Q: An arginine stands beside a hydrophobic patch on the helices of Nocardia holo-[acyl-carrier-protein] synthase, the target for this minibinder.

Target: MTRIAPHSVLLPAISGPTALSAGVDIAAVDRIRTLLAAGNAFCEQVFRPAEIAYCTAFRDPAPHFAARFGAKEATLKALRLGLGVPPATRRLRDIEVCRTTGAPHLLLHHRMATLARRRGLTGATVSLSHDGDYALAWVLLAGQGCG

Starting binder: MKKKSSSPGLEEIKKKFDEIEEILAEMDEREEKGDDEEVEELDERFRAYAAELLKLAEENGNKKGEFRALIILFVYGDDEEAFEKLEKLMQ

Co-folded model of the target and the binder:
Amino acid sequence: MTRIAPHSVLLPAISGPTALSAGVDIAAVDRIRTLLAAGNAFCEQVFRPAEIAYCTAFRDPAPHFAARFGAKEATLKALRLGLGVPPATRRLRDIEVCRTTGAPHLLLHHRMATLARRRGLTGATVSLSHDGDYALAWVLLAGQGCG
Amino acid sequence: MKKKSSSPGLEEIKKKFDEIEEILAEMDEREEKGDDEEVEELDERFRAYAAELLKLAEENGNKKGEFRALIILFVYGDDEEAFEKLEKLMQ
């Protein structure tokens, strides 16, 4: 029968009808700091105004920008499963990382919103962390599948 | 020898800045309409214009043009050589 003690639970591998797609990215904080120091172009091309306001509220904004940059990259990786999205049509500012309270969330704009609708995406989980030289972002996208 | 060379480089750099902004604006418009194939064509031109801006800016010593082009190439083109050039310019 089962080999599991009565006060234990086995958590099986995830399966079933919900389609899941994951992406992960590690961003070097010093690389982001260099891009930020080169002028306003990086901020304006990559981040939404709310993201800039959030990150610049910290004494050292670079780790927070790095985490958001990583989240945008991780989202693109998750979306590329089954798509051939060219790097330059992946408008990073259209993948907005929102944080007011609690866990971060994704707000998708324009092309990214269109892709989400076509894919039947119903949700996302975003997890961000930074420690010293690196920021890590993990993104899980969930969809209903059209099958 | 001294008449034509003093204006064209700066004028061409300014024109390229304007063209890049126009491409971005048109990409936004086409995305709102769902014209995916046209957006992909504009994306190809966007990358080409960034490379042209870099070359032109380097030939004319225009640091702002170099920074903008390199940021575009690194962020959107995943070009590690562009990041290395950016680091050297910051030093």

What evidence is there?

A: Every structure and binding outcome here is a prediction, with no measurement behind it.

Q: Binder Met90 rests on target Ala37 and Ala38. Does the binder attach better after M90H?

A: No, it is predicted to attach less well, with no reliable pose. A polar ring probably suits these alanines less than flexible methionine does.

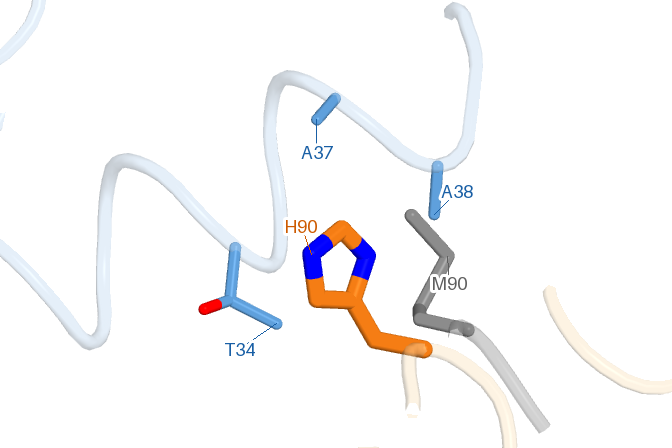
M90H near target Thr34, Ala37 and Ala38, with the old side chain gray, the new orange and the target blue. In every panel, a dashed line is a polar contact in that particular model; some don't hold up in repeat predictions, and the text doesn't count them.

Q: Binder Phe46 has no lasting target contact; Glu80 forms a salt bridge with target Arg31. Is binding better or worse after F46Y/E80Q?

A: Worse, apparently, and the model finds no convincing placement. Losing the charge pair may matter, but either replacement could be responsible.

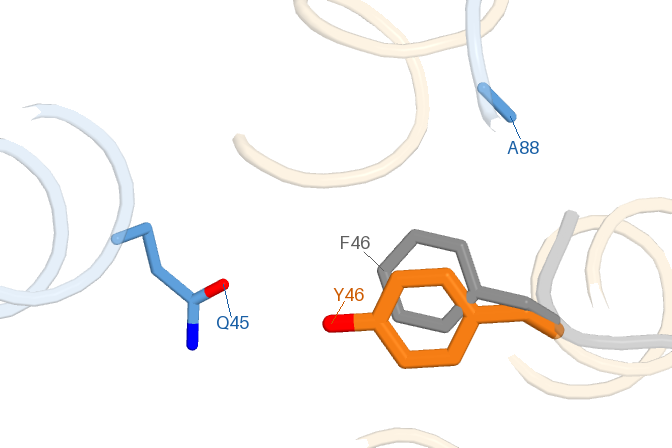
F46Y laid onto the earlier pose, with target Gln45 and Ala88.

Q: Binder Glu29 makes no steady contact, and Phe67 grazes target Ala38. True or false: E29D/F67K binds less tightly than the running best.

A: False; it is predicted to bind more tightly and becomes the running best. Asp29 stays clear, while Lys67 packs against Ala38. Binder Glu21 gains a hydrogen bond to target Gln45, and binder Arg68 a salt bridge to target Glu44. Lysine may fit better, though neither replacement is isolated.

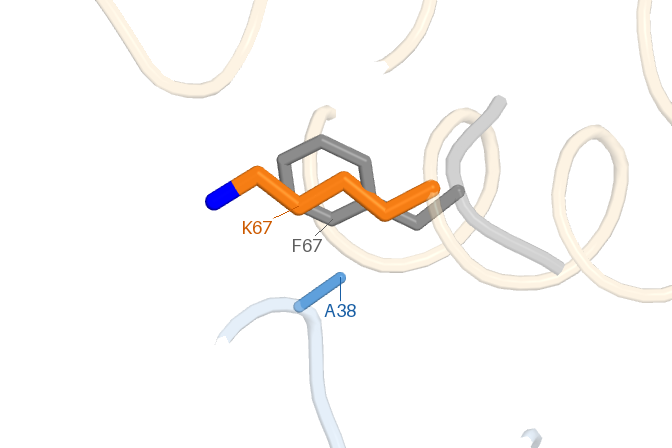
F67K beside target Ala38.

Q: Binder Tyr76 hydrogen-bonds to target Gln45 and touches Pro87; Asp78 touches target Leu83. Is Y76W/D78G likely to strengthen binding?

A: No, probably neutral. Trp76 keeps the hydrogen bond and leans on target Arg91, while Gly78 loses contact. Gains and losses may cancel.

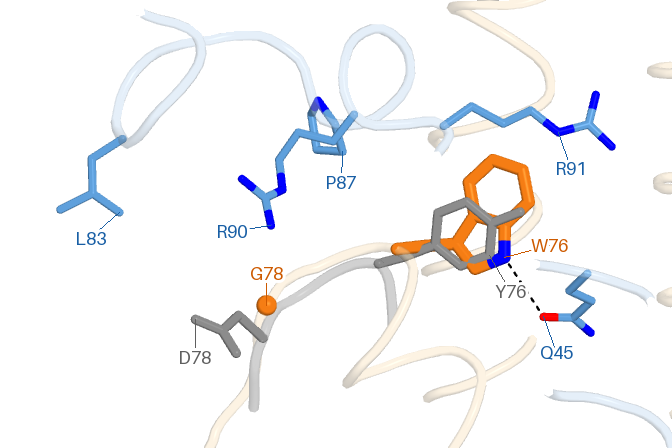
Y76W/D78G with target Gln45, Leu83, Pro87, Arg90 and Arg91.

Q: Binder Glu87 brushes target Thr34. What would you expect from E87M?

A: Expect weaker binding. Met87 packs against Thr34, but the binder shifts and its Glu21 loses the bond to target Gln45. The local gain seems to cost contacts elsewhere.

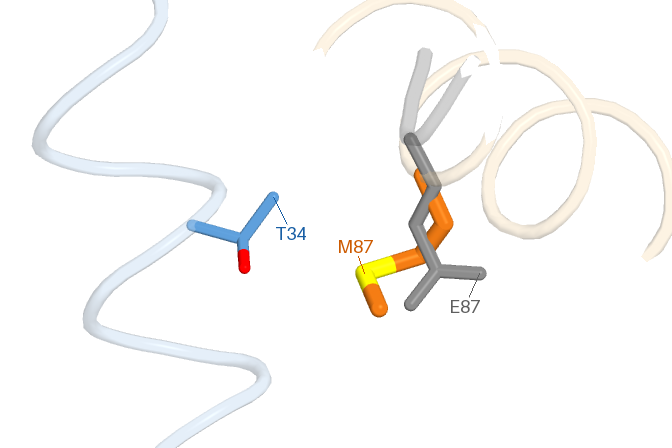
E87M beside target Thr34.

Q: Binder Glu31 touches target Ala88 and pairs with Arg111; Leu86 lies on target Thr34 and Ala38. Does E31L/L86Y attach better?

A: No, far less well in the prediction, with no dependable pose. The lost salt bridge, crowding by tyrosine, or both could be the cause.

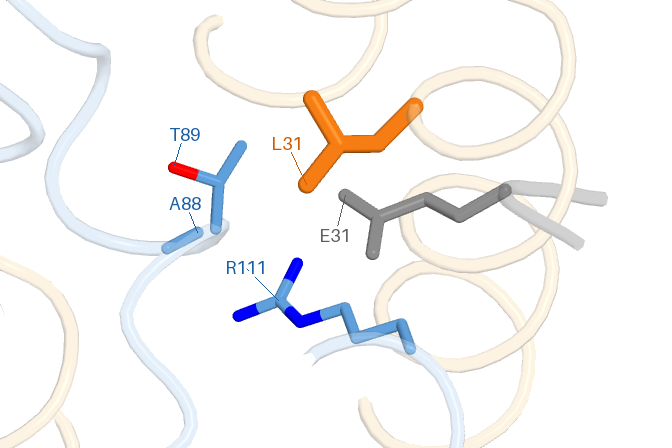
E31L with target Ala88, Thr89 and Arg111.

Q: Binder Lys67 sits against target Ala38. Better or worse after K67W?

A: Far worse, by prediction, and no clear pose emerges. Tryptophan is probably too bulky this close to the target helix.

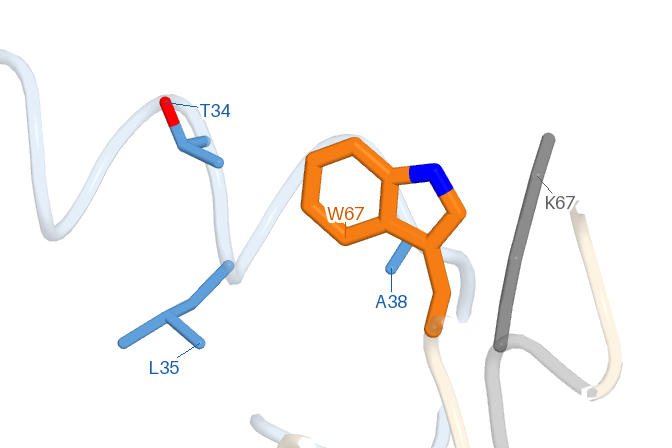
K67W with target Thr34, Leu35 and Ala38.

Q: Binder Arg47 skims target Val85, Pro86 and Pro87. True or false: R47H binds less tightly than the running best.

A: False; predicted binding is roughly equal. His47 settles against Pro87, and binder Arg68 loses its salt bridge. This position looks peripheral.

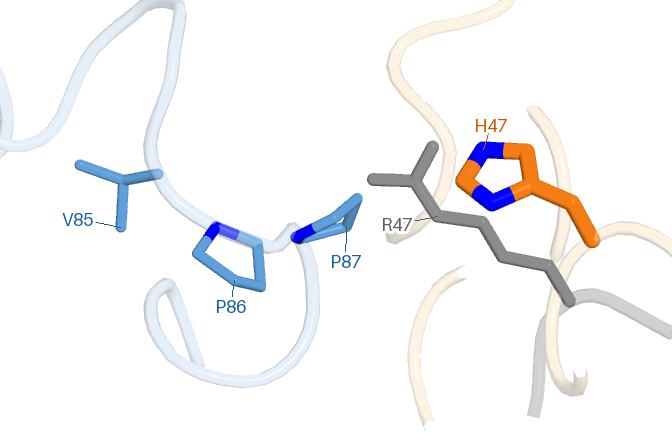
R47H with target Val85, Pro86 and Pro87.

Q: Binder Glu80 still pairs with target Arg31. Is E80Q alone likely to strengthen binding?

A: No, it probably weakens it. Gln80 hydrogen-bonds to Arg31, but binder Lys67 and Ile71 leave target Ala38. A neutral amide seems a poor substitute for the charge.

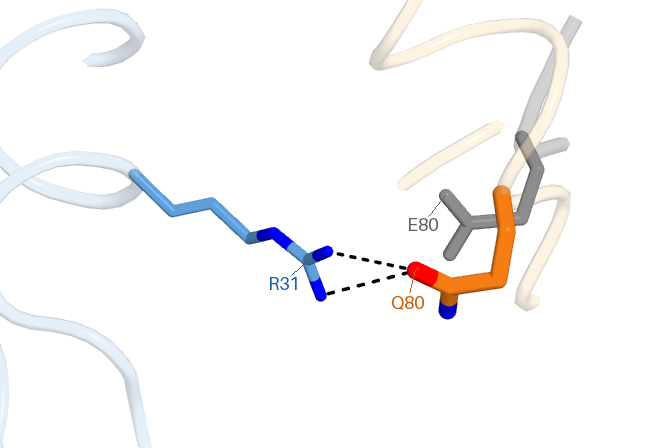
E80Q beside target Arg31.

Q: Binder Tyr76 meets target Gln45 and Pro87, and Leu86 covers target Thr34 and Ala38. What would you expect from Y76N/L86Q?

A: Expect much weaker binding, with no trustworthy pose. Both replacements give up hydrophobic surface, and their effects cannot be separated.

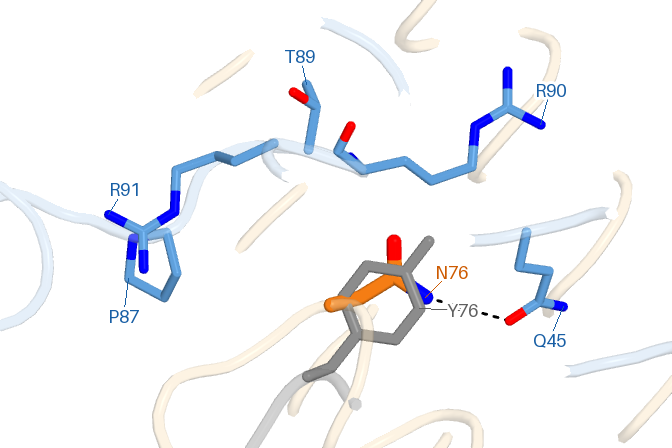
Y76N with target Gln45, Pro87, Thr89, Arg90 and Arg91.

Q: Binder Arg68 touches target Ala41 and pairs with Glu44. Does R68K attach better?

A: No, about as before in the model. Lys68 keeps the Ala41 contact without the salt bridge, suggesting that bridge contributes little.

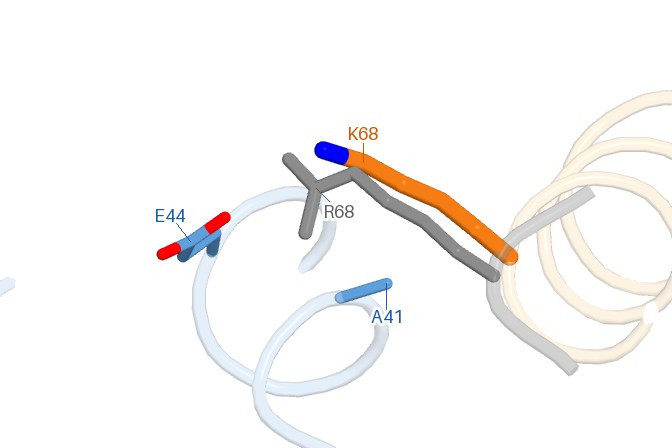
R68K with target Ala41 and Glu44.

Q: Binder Glu21 hydrogen-bonds to target Gln45; Phe74 packs against target Arg31 and Leu35. Better or worse after E21D/F74Q?

A: Much worse, apparently, and the placement becomes uncertain. Removing a ring from the hydrophobic patch is a plausible cause, but the shorter Asp21 may contribute.

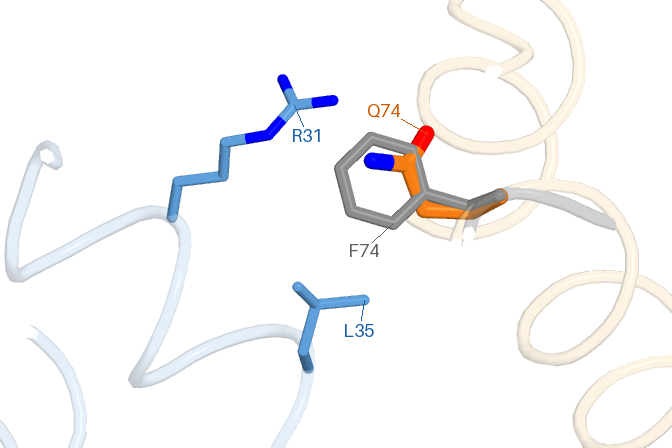
F74Q with target Arg31 and Leu35.

Q: Binder Tyr76 still contacts target Gln45 and Pro87. True or false: Y76R binds less tightly than the running best.

A: False; it is predicted to bind far more tightly and becomes the running best. Arg76 lies near target Arg91, a like charge, which does not explain the gain. The benefit may be indirect: binder Met27 and Glu31 now engage target Thr89, and binder Val75 makes a backbone hydrogen bond with target Arg90. Binder Glu21 and Arg68 lose their polar links.

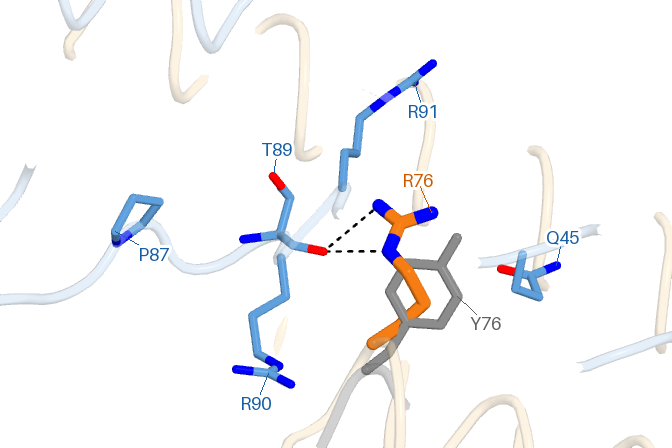
Y76R with target Gln45, Pro87, Thr89, Arg90 and Arg91.

Q: Binder Phe46 remains out of steady contact. Is F46L likely to strengthen binding?

A: No, it probably weakens it. Leu46 makes no lasting contact either, yet binder Met27 and Glu31 let go of target Thr89. Phenylalanine may help position the binder's helices from within.

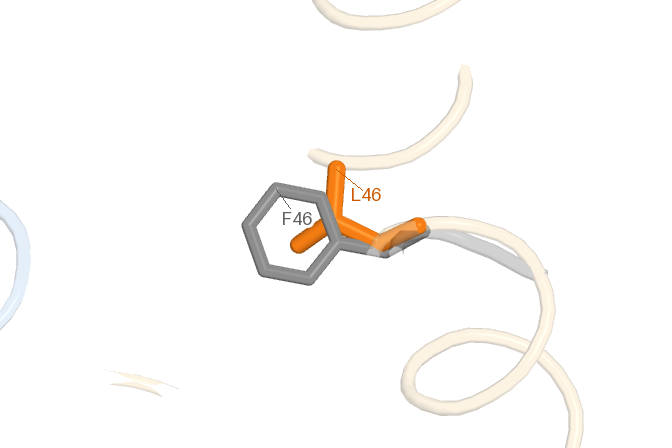
F46L, with the old binder laid onto the new pose and no target residue near enough to draw.

Q: Binder Asp28 hydrogen-bonds to target Thr89, pairs with Arg91 and contacts Arg111; Phe74 rests on target Leu35 and Phe69. What would you expect from D28M/F74Y?

A: Expect roughly unchanged binding. Met28 only packs against Arg91. Tyr74 retains the ring's contacts and adds a hydrogen bond to target Arg31, so preserving the ring may be what counts.

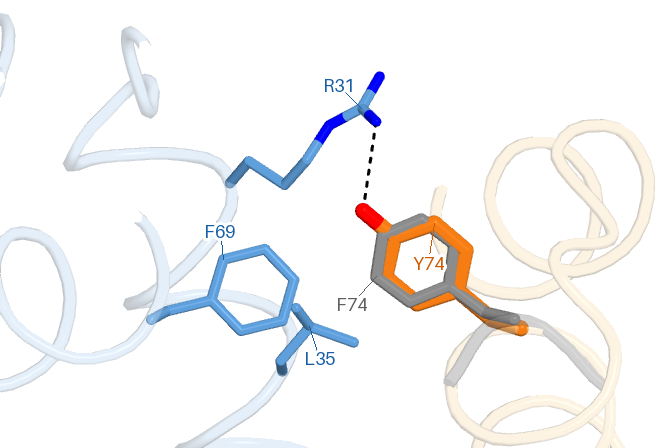
F74Y with target Arg31, Leu35 and Phe69.

Q: Binder Glu21 now barely reaches target Gln45; Met90 spans target Thr34, Ala37 and Ala38. Does E21Q/M90L attach better?

A: No, it is predicted to attach less well. Gln21 has no steady contact, and Leu90 misses Ala37. Leucine's shorter reach may matter, though the replacements come together.

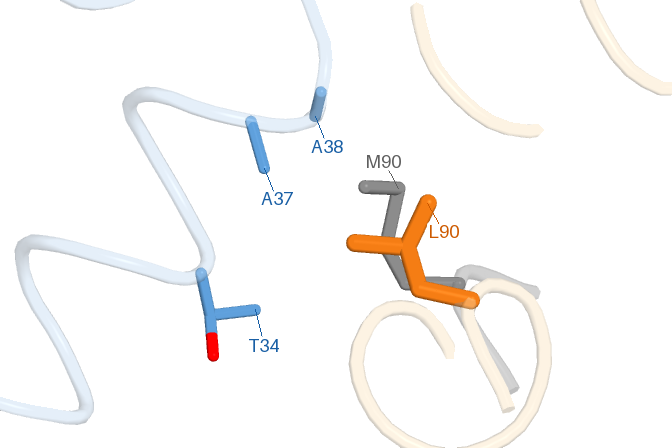
M90L with target Thr34, Ala37 and Ala38.

Q: Binder Asp28 retains its links to target Thr89, Arg91 and Arg111. Better or worse after D28M alone?

A: Neither; predicted binding is similar. Met28 lies along both arginines, and binder Arg76 gains a hydrogen bond to target Gln45. New contacts may offset the lost salt bridge.

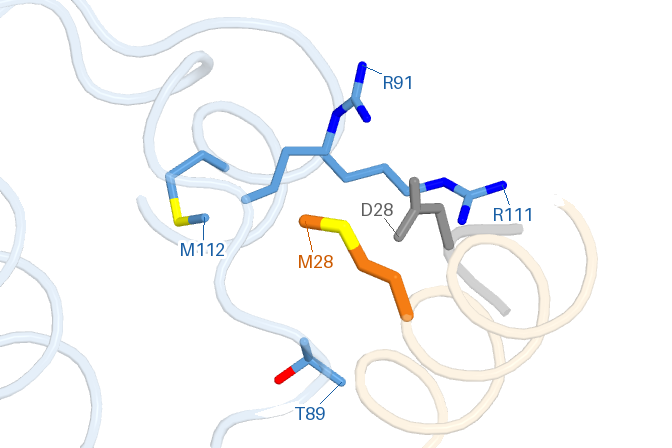
D28M with target Thr89, Arg91, Arg111 and Met112.

Q: Which design is best overall?

A: The one carrying E29D/F67K/Y76R, predicted to bind far better than the start.

Final binder: MKKKSSSPGLEEIKKKFDEIEEILAEMDDREEKGDDEEVEELDERFRAYAAELLKLAEENGNKKGEKRALIILFVRGDDEEAFEKLEKLMQ

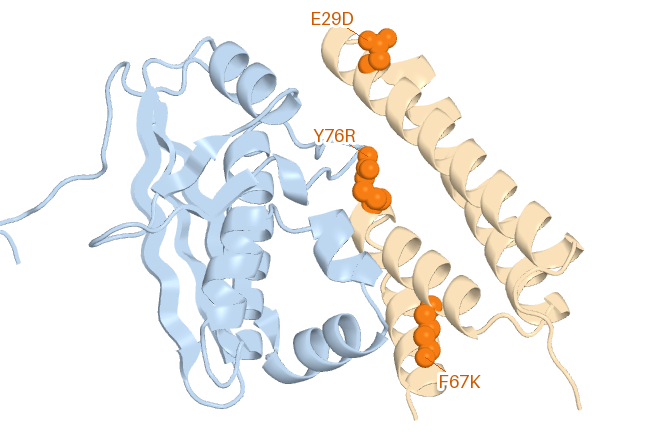
The final complex, target pale blue and binder pale orange, with side chains that differ from the start as orange spheres.

Q: What does this target want from a binder?

A: The predictions favor hydrophobic cover for its helices: binder Ile71 and Val75 on target Phe42, rings at 74 and 83 on target Leu35, and Leu86 and flexible Met90 around target Ala38. They favor an acid at binder position 80 facing target Arg31, slender lysine at 67, arginine at 76 and phenylalanine retained at 46. Binder Asp29 and Glu32 pair with target Arg111, and binder Glu31 holds target Thr89, while positions 28, 47 and 68 tolerate the replacements tried.

They disfavor tryptophan at 67, histidine at 90, methionine at 87, leucine at 46 and glutamine at 80. Glutamine at 74 and glutamine or tyrosine at 86 also look risky, though each appears only alongside another replacement.